# Designing a minibinder against a Chitinivorax antitoxin

The target is a putative toxin-antitoxin system antitoxin component (TIGR02293 family) from Chitinivorax.

Target sequence: MPQAKPFTFVAVEAQDDGDDYSRLSQLLAIPVNDELGLAEQISAGLPLAAVAMLTNAGIKRSEIISLVAPARTLQHRQSKGEPLNPEESERAVRLARVLTQAEVVFAEHEAAIAWLRRPLQRFNGKSPLDMLKTDVGCRLVENYLNEIDEGYAA

Starting binder sequence: SKEELKKQKAAVEQKMEELAKKYNKLAAKIMKEDAELEKLEKKKGSKKDEKDIKKNEKKIKMTAKELSKVIEKFNEANKEHKKLQKLLKQ

The two are predicted to dock like this:
């Protein structure tokens, strides 16, 4: 019987780090409470429901295709009931983490989304979302969000 | 007591299993609705198509809300389960 692999909830040691994991759980359609649990979910592969939840949160389909997995790959996984692979899962987590961080920094979801799409001179005219195509670019975005939160960019 | 903790742990495990079943149904549902929305958006060209898109978007929002609630409840149950496991190891 071909089935989408059901998400198995295995008890893991929890380290409670607060509300960031609640938002990540919603955005990624997985129950996570800490970084270890998140790493295990990435290794197992995120459910395709994560893609639907990210688009429901306001991420465009074109942005998912650019940042997470090509359209043909997503169609293939949907038809087979397969999860994202670990690399695709890592890219989805990267997007969700940055969105969550931006929501905290700007205190409001719509402002976070608007900022993530805004071309910035510090990124040579690329948006923060465009920067997420690489790990280094993601780190630059995270660092800038930290600077904004600490008032450095003001 | 240790016997009471074991009963509480078993009850939490049963709740987690029930939530996992709800999760699987809702995850399959939202994936089906998301795929349908994608098809509708690729062929849009009429007022009927725009109405169908909005109807599907509303379905996705409702399913996402239900899925978020199941995930939240599972997170809460999982925390309780781990607490009980630690207490039983003492």
């Amino acid at each position: 019987m071909p089935q989408a692999k059901p998400f198995t909830f295995v008890a893991v040691e929890a380290q409670d780090d607060g509300d960031d994991y609640s938002r990540l759980s919603q955005l990624l359609a997985i129950p996570v409470n800490d970084e270890l649990g998140l790493a295990e979910q990435i290794s197992a592969g995120l459910p395709l429901a994560a893609v639907a939840m990210l688009t429901n949160a306001g991420i465009k389909r074109s942005e998912i295709i650019s940042l997470v997995a090509p359209a043909r790959t997503l169609q293939h996984r949907q038809s087979k009931g397969e999860p994202l692979n670990p690399e695709e899962s890592e890219r989805a987590v990267r997007l969700a983490r940055v969105l969550t961080q931006a929501e905290v920094v700007f205190a409001e979801h719509e402002a976070a989304i608007a900022w993530l799409r805004r071309p910035l001179q510090r990124f040579n005219g690329k948006s923060p979302l465009d920067m997420l195509k690489t790990d280094v670019g993601c780190r630059l975005v995270e660092n800038y969000l930290n600077e904004i939160d600490e008032g450095y960019a003001a | 007591s240790k016997e009471e903790l074991k009963k509480q742990k078993a009850a939490v495990e049963q709740k987690m299993e029930e939530l996992a079943k709800k999760y699987n149904k809702l995850a399959a549902k939202i994936m089906k609705e998301d795929a349908e929305l994608e098809k509708l958006e690729k062929k849009k060209g009429s007022k009927k198509d725009e109405k169908d898109i909005k109807k599907n978007e509303k379905k996705i929002k409702m399913t996402a809300k239900e899925l978020s609630k199941v995930i939240e409840k599972f997170n809460e149950a999982n925390k309780e389960h781990k607490k009980l496991q630690k207490l039983l190891k003492q």

Every structure here is a computed model, and every binding outcome a prediction rather than a measurement.

## 1. N24Q and I71F

Does the N24Q/I71F mutant bind the target more tightly than the starting binder, our first incumbent?

Prediction: No, far less tightly.

Binder N24, in helix 1, rests against target P6, and I71, in helix 2, against target S25 and A29. The mutant finds no reliable placement. A phenylalanine ring may crowd the space isoleucine fills, though either swap could be responsible. Neither is kept.

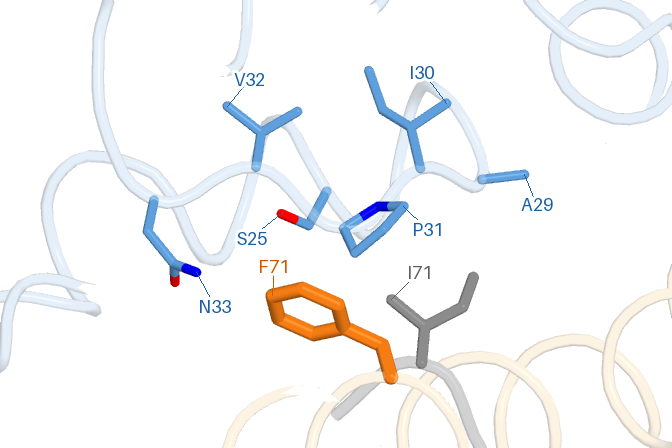
I71F near target S25, A29 and P31, with the old side chain gray, the new one orange and target residues blue. Throughout, dashed lines are the polar contacts of just the one model drawn; the description keeps to bonds found in a majority of the models.

## 2. M31E and K79R

Which better describes the M31E/K79R mutant: a stronger binder than the incumbent, or a weaker one?

Prediction: A much stronger binder.

In helix 1, M31 lies against target L48, A49 and Q78. Glutamate still touches L48 and A49 and adds hydrogen bonds to their backbone, plausibly because a carboxylate suits the free amide groups at the start of a helix. In helix 2, R79 only grazes target N33, which lysine leaned on.

Binder N24 also gains a hydrogen bond to the backbone of target F7, A35 meets target Q78, and E41 forms a salt bridge with target R61. E31 looks the likelier contributor, but is not tested alone. This mutant becomes the incumbent.

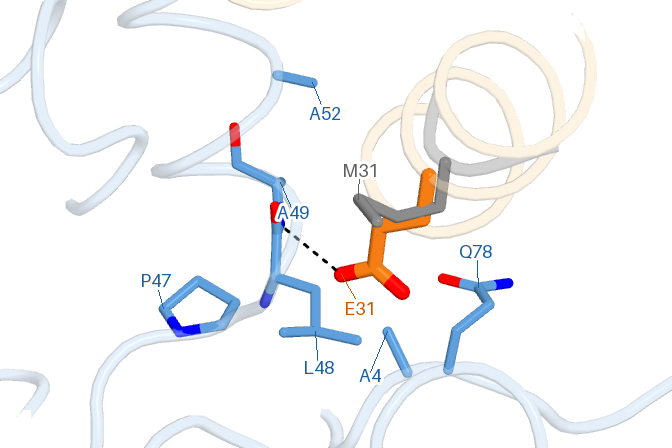
M31E beside target P47, L48, A49 and Q78.

## 3. K15Y, E38V and N78E

Does the K15Y/E38V/N78E mutant enhance binding to the target?

Prediction: Yes, it enhances binding.

Binder position 15 has no lasting contact either way. V38 sits against target R61 as glutamate did, and E78 retains asparagine's hydrogen bond to target N33. The changes lie elsewhere: binder R79 and the backbone of N75 now hydrogen-bond to target N33, and E72 to target S22, while N24 loses target P6 and F7.

A better-seated helix 2 may explain the gain, though no single swap can be credited. All three are carried into the new incumbent.

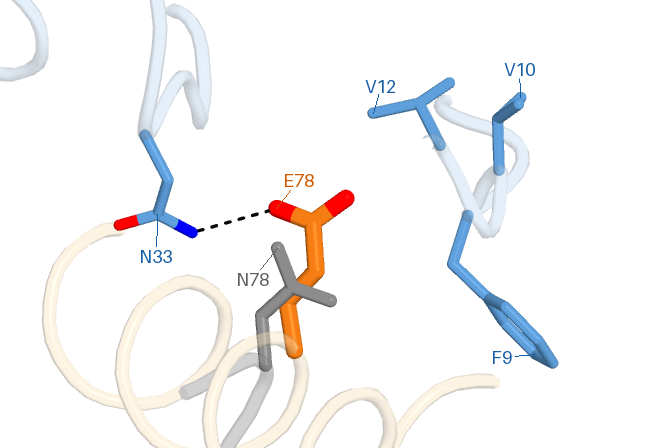
N78E near target F9, V12 and N33.

## 4. Y23D, F74Y and Q85L

Should I expect Y23D/F74Y/Q85L to leave binding intact, or change it?

Prediction: Change it, for the worse.

Binder Y23 spans target F7 and A29 and hydrogen-bonds to the A29 backbone. The short aspartate reaches only F7, a likely cause of the decline. Y74 preserves phenylalanine's contacts with target F9 and P31, while L85 loses a faint touch on target A11. The incumbent stays.

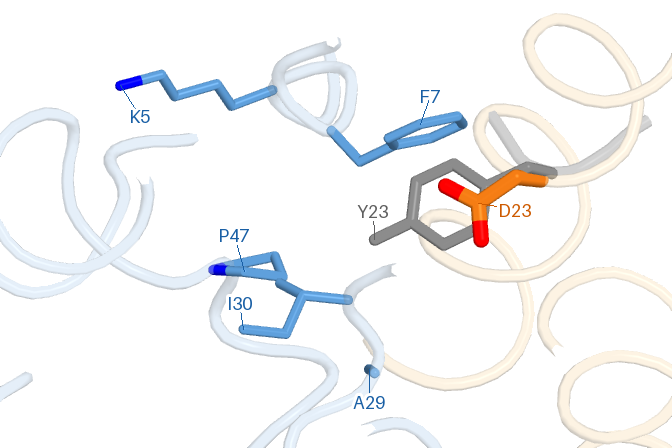
Y23D near target F7, A29 and I30.

## 5. A20S, K32I and L67F

May I ask whether A20S/K32I/L67F is bad news for binding?

Prediction: No, neither good nor bad.

Binder L67 rests on target M53, and phenylalanine extends this to target A29 and A49 as the binder shifts. S20 and I32 lose marginal contacts with target F7 and Q78, respectively. Position 67 apparently has room for a larger hydrophobic group, without clear benefit. The swaps are dropped.

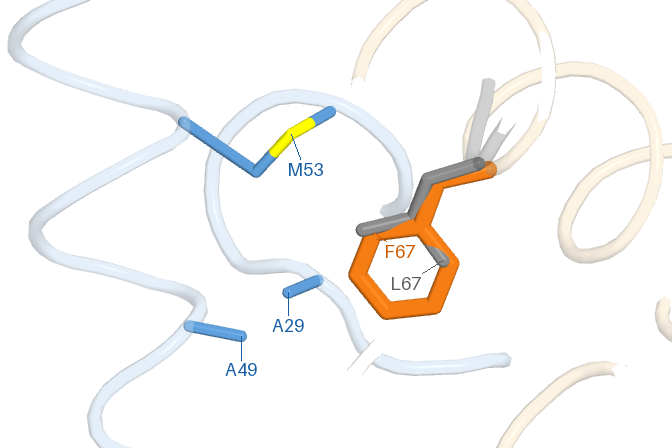
L67F beside target A29, A49 and M53.

## 6. K61S and I71W

Does the K61S/I71W mutant gain or lose affinity for the target?

Prediction: It loses a great deal of affinity.

Binder position 61 skims target N56 either way. W71 keeps target S25 but trades A29 for F7 and Q26, and the binder moves. Despite new contacts around target P6, F7 and A11, binder E31 loses its hydrogen bonds to the target backbone and D34 leaves target A52. Tryptophan's bulk probably levers the binder out of position. The incumbent stands.

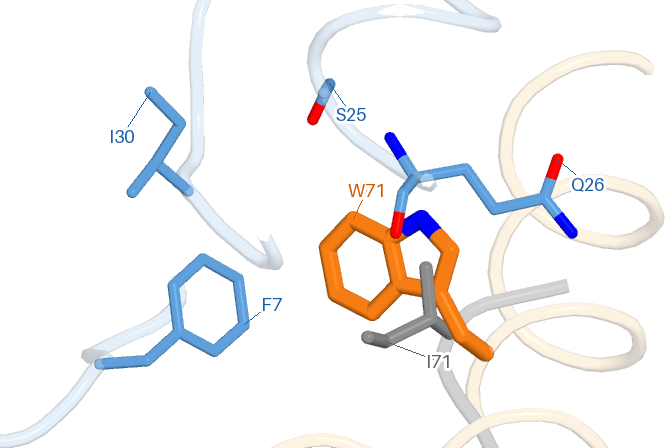
I71W near target F7, S25 and Q26, with the old binder laid onto the new pose.

## 7. E31Y and Q85L

Does the E31Y/Q85L mutant bind more tightly than the incumbent?

Prediction: No, less tightly.

Binder Y31 touches target L48 and Q78 and hydrogen-bonds to the Q78 backbone, but gives up glutamate's bonds to the L48 and A49 backbone. That looks like a poor exchange. Binder E41 and E72 also lose target R61 and S22, and L85 again misses target A11. Neither swap is adopted.

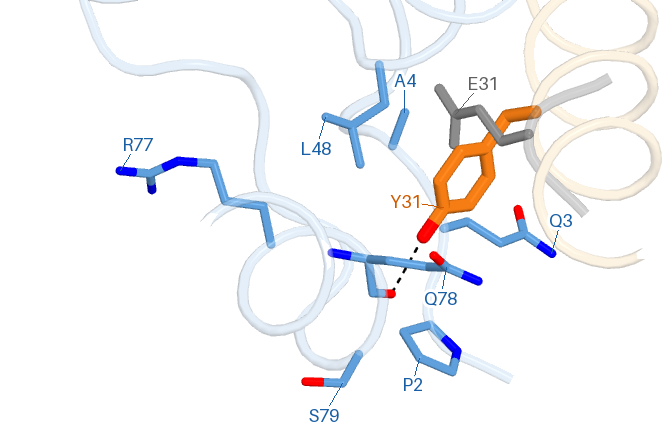
E31Y near target L48, R77 and Q78.

## 8. L37Q, R79V and K89Y

Is the L37Q/R79V/K89Y mutant a stronger binder than the incumbent, or a weaker one?

Prediction: Neither; it binds about equally.

Valine cannot make binder R79's hydrogen bond to target N33. Q37 and Y89 lose glancing contacts with target R61 and E13, and the E41 and E72 links to target R61 and S22 disappear. These polar contacts seem dispensable, perhaps because water competes for them. The incumbent remains.

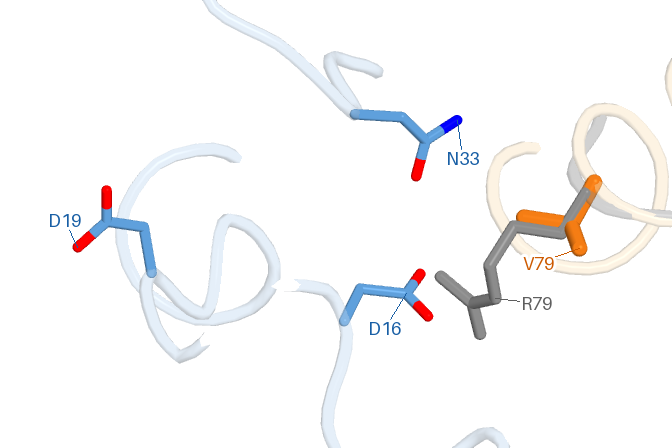
R79V near target D16, D19 and N33.

## 9. E78H and K82M

Does the E78H/K82M mutant enhance binding?

Prediction: No, binding is essentially unaltered.

Binder H78 hydrogen-bonds to target N33, as glutamate and asparagine do, so several polar groups fit here. Uncharged M82 forfeits lysine's salt bridge with target D34, apparently at little cost. Binder Y23 picks up target P31 while E72 loses target S22. Nothing is carried forward.

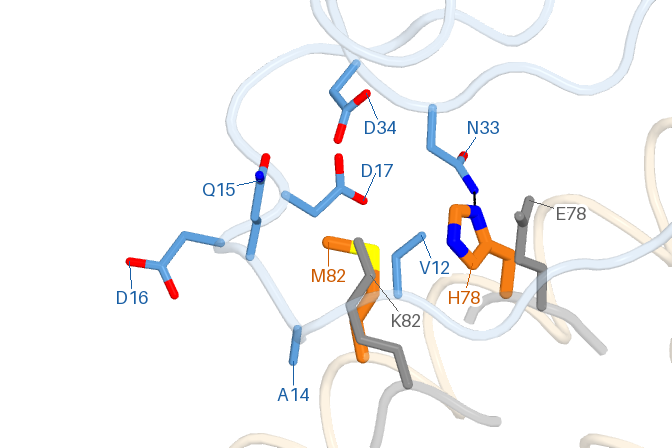
K82M and E78H near target V12, N33 and D34.

## 10. F74P and Q85L

Should I expect F74P/Q85L to preserve binding, or change it?

Prediction: Change it, for the worse.

Binder F74 covers target F9 and P31, whereas proline reaches only P31. Proline also lacks the amide hydrogen a helix needs, so both lost hydrophobic contact and strain in helix 2 may contribute. L85 has no stable partner, and binder E72 loses target S22. The incumbent holds.

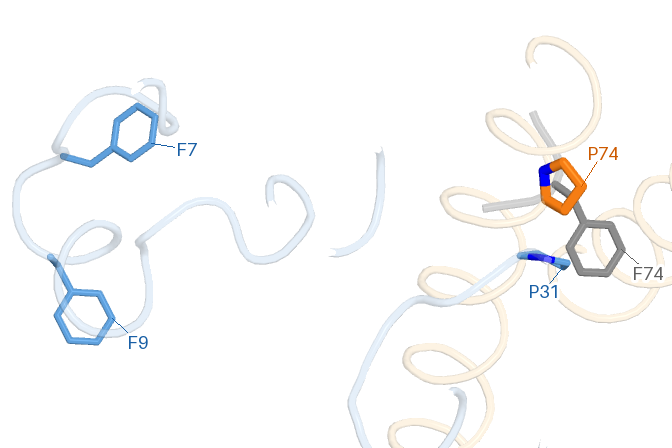
F74P beside target F7, F9 and P31.

## 11. M16I, N24E and D34M

Is M16I/N24E/D34M bad news for binding?

Prediction: Yes, it's bad news.

Binder M34 still rests on target A52 but cannot make aspartate's salt bridge with target R61. I16 loses methionine's contact with target F9, and E24 no longer brushes target K5, P6 and F7. The binder shifts, and its E41, E72 and E78 lose their polar links. Leaving R61 without an acidic partner may matter, but the causes cannot be separated. The swaps are discarded.

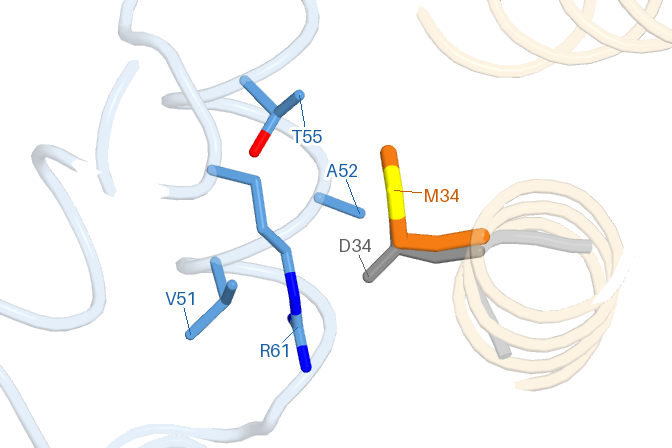
D34M near target A52, T55 and R61.

## 12. E31I, L37V and L67N

Tell me whether the E31I/L37V/L67N mutant gains or loses affinity.

Prediction: It loses affinity sharply.

Binder I31 still touches target L48 and A49, but its side chain cannot hydrogen-bond. Polar N67 abandons target M53 and only grazes A29, while position 37 stays marginal to target R61. As the binder shifts, its I30 loses target A52 and I71 loses target S25. Removing a polar anchor and a hydrophobic contact together could explain the large drop. The incumbent is retained.

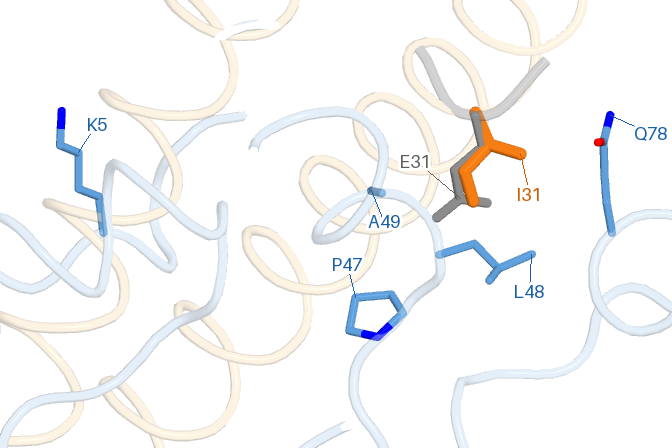
E31I beside target P47, L48 and A49.

## 13. A20W, E72T and Q85Y

Does the A20W/E72T/Q85Y mutant bind more tightly than the incumbent?

Prediction: No, about as tightly.

Binder A20 hardly reaches target F7, whereas tryptophan lies against target P6 and P31. T72 hydrogen-bonds to target Q26 instead of S22, and Y85 turns a faint touch on target A11 into a firmer one. The contacts do not explain why this added coverage brings no gain. The incumbent stays.

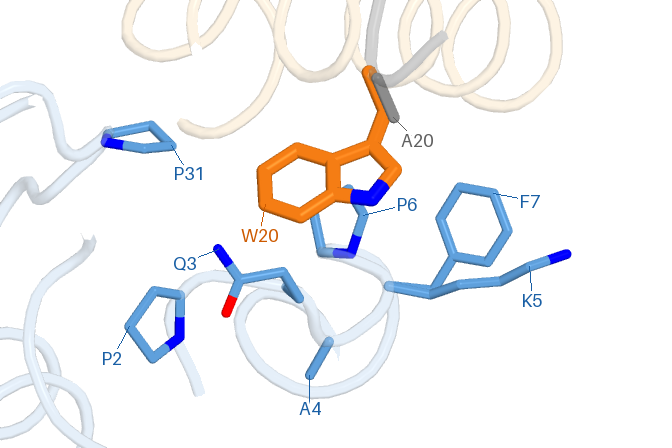
A20W near target P6, F7 and P31.

## 14. A27F, I30F and I71W

Which describes the A27F/I30F/I71W mutant: stronger than the incumbent, or weaker?

Prediction: A far weaker binder.

In the incumbent, A27 skims target A49, I30 fits against target A49 and A52, and I71 against target S25 and A29. With rings at these positions, no dependable complex emerges. Overcrowding is plausible, and matches the earlier aromatic swaps at 71, so the individual effects of F27 and F30 remain unknown. None is kept.

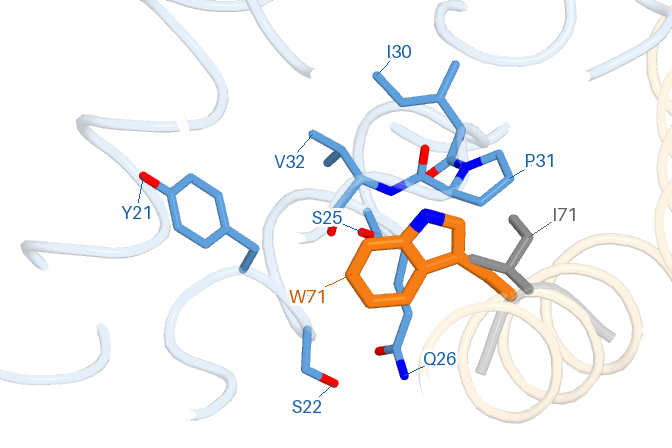
I71W near target S22, S25 and Q26, with the mutant laid onto the earlier design's pose.

## 15. Q85L and K89R

Does the Q85L/K89R mutant enhance binding?

Prediction: No, binding is about the same.

Near the end of helix 2, binder Q85 and K89 only brush target A11 and E13, and their replacements make no lasting contact. Q85L thus appears harmless, which points to its companion swaps as the trouble in mutants 4, 7 and 10. The incumbent is unchanged.

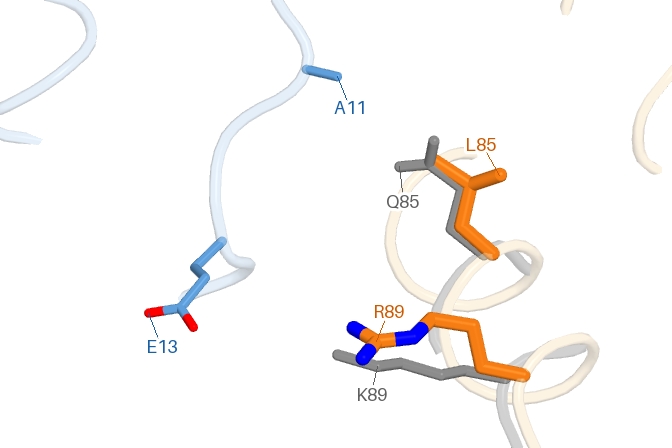
K89R and Q85L near target A11 and E13.

## 16. K32L and K42N

Will K32L/K42N leave binding intact, or change it?

Prediction: Leave it intact.

Before and after, binder positions 32 and 42 just graze target Q78 and Q75, respectively. The binder shifts and its E72 loses target S22, but these lysines seem too peripheral to matter much. Both swaps are set aside.

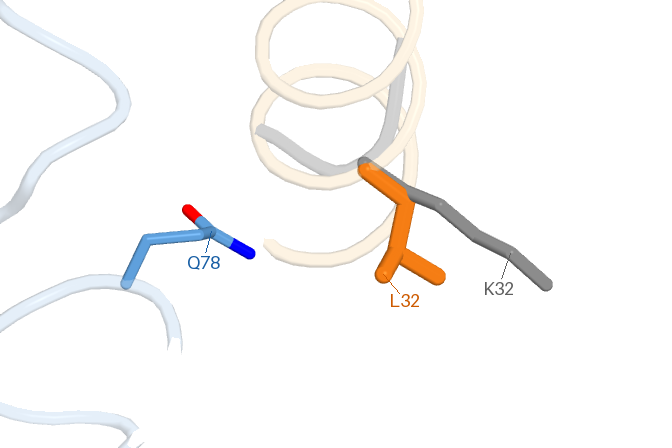
K32L near target Q78.

## 17. S68A, K73L and Q85T

Might S68A/K73L/Q85T be bad news for binding?

Prediction: No, neither good nor bad.

Binder S68 skims target Q26 and M53, and alanine settles against Q26. Position 73 has no stable partner either way, and T85 loses the slight touch on target A11. Such small changes fit an even result, and the incumbent remains.

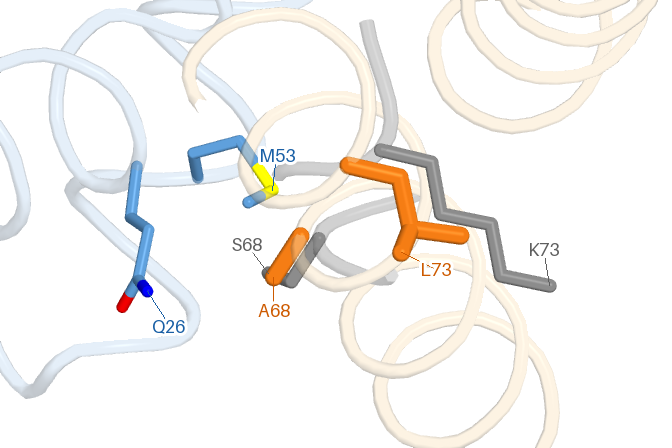
S68A and K73L, shown with target Q26 and M53.

## 18. E31W and K42H

Does the E31W/K42H mutant gain or lose affinity?

Prediction: It loses affinity.

Binder W31 lies against target L48 and Q78, but loses A49 and glutamate's hydrogen bonds to the target backbone. H42 gives up only a faint contact with target Q75. As with tyrosine and isoleucine at 31, nonpolar contact seems unable to replace the carboxylate. Neither swap is kept.

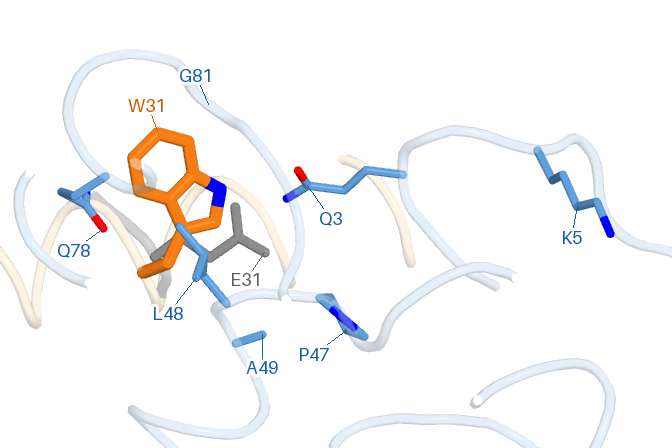
E31W near target L48, A49 and Q78.

## The best design and what the target wants

The best design is mutant 3, which carries K15Y, M31E, E38V, N78E and K79R. It is predicted to bind far better than the start, with a confidently modelled interface.

Final binder sequence: SKEELKKQKAAVEQYMEELAKKYNKLAAKIEKEDAELVKLEKKKGSKKDEKDIKKNEKKIKMTAKELSKVIEKFNEAEREHKKLQKLLKQ

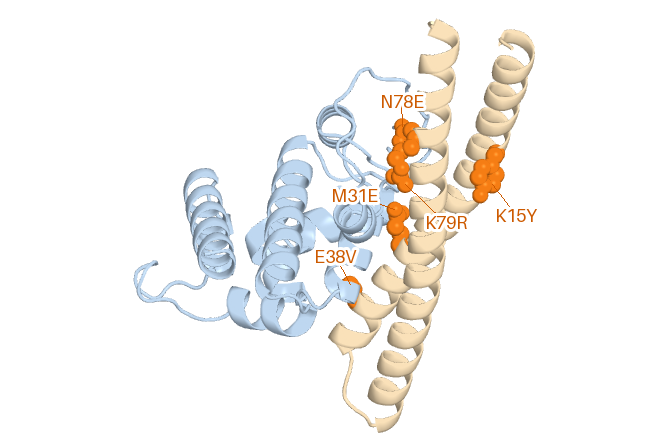
The final complex, with the target pale blue, the binder pale orange and side chains that differ from the start as orange spheres.

In binder helix 1, the predictions favor glutamate at 31, bonding to the backbone of target L48 and A49. They also support tyrosine at 23 against target F7 and A29 and, less certainly, an acid at 34 facing target R61. Binder I30 against target A49 and A52 is best left as it is.

In helix 2, they favor a hydrophobic residue at 67 on target M53, compact isoleucine at 71 against target S25 and A29, and an aromatic ring at 74 over target F9 and P31. Binder N75, never swapped, hydrogen-bonds to target S25, V32 and N33, and a polar residue at 78 also serves N33. Binder positions 32, 42, 72, 79, 82, 85 and 89 appear tolerant.

Because the swaps come in groups, each assignment is an inference. With that caution, the predictions argue against aromatic bulk at 71, hydrophobic or aromatic replacements for E31, aspartate at 23, proline at 74 and probably a small polar residue at 67.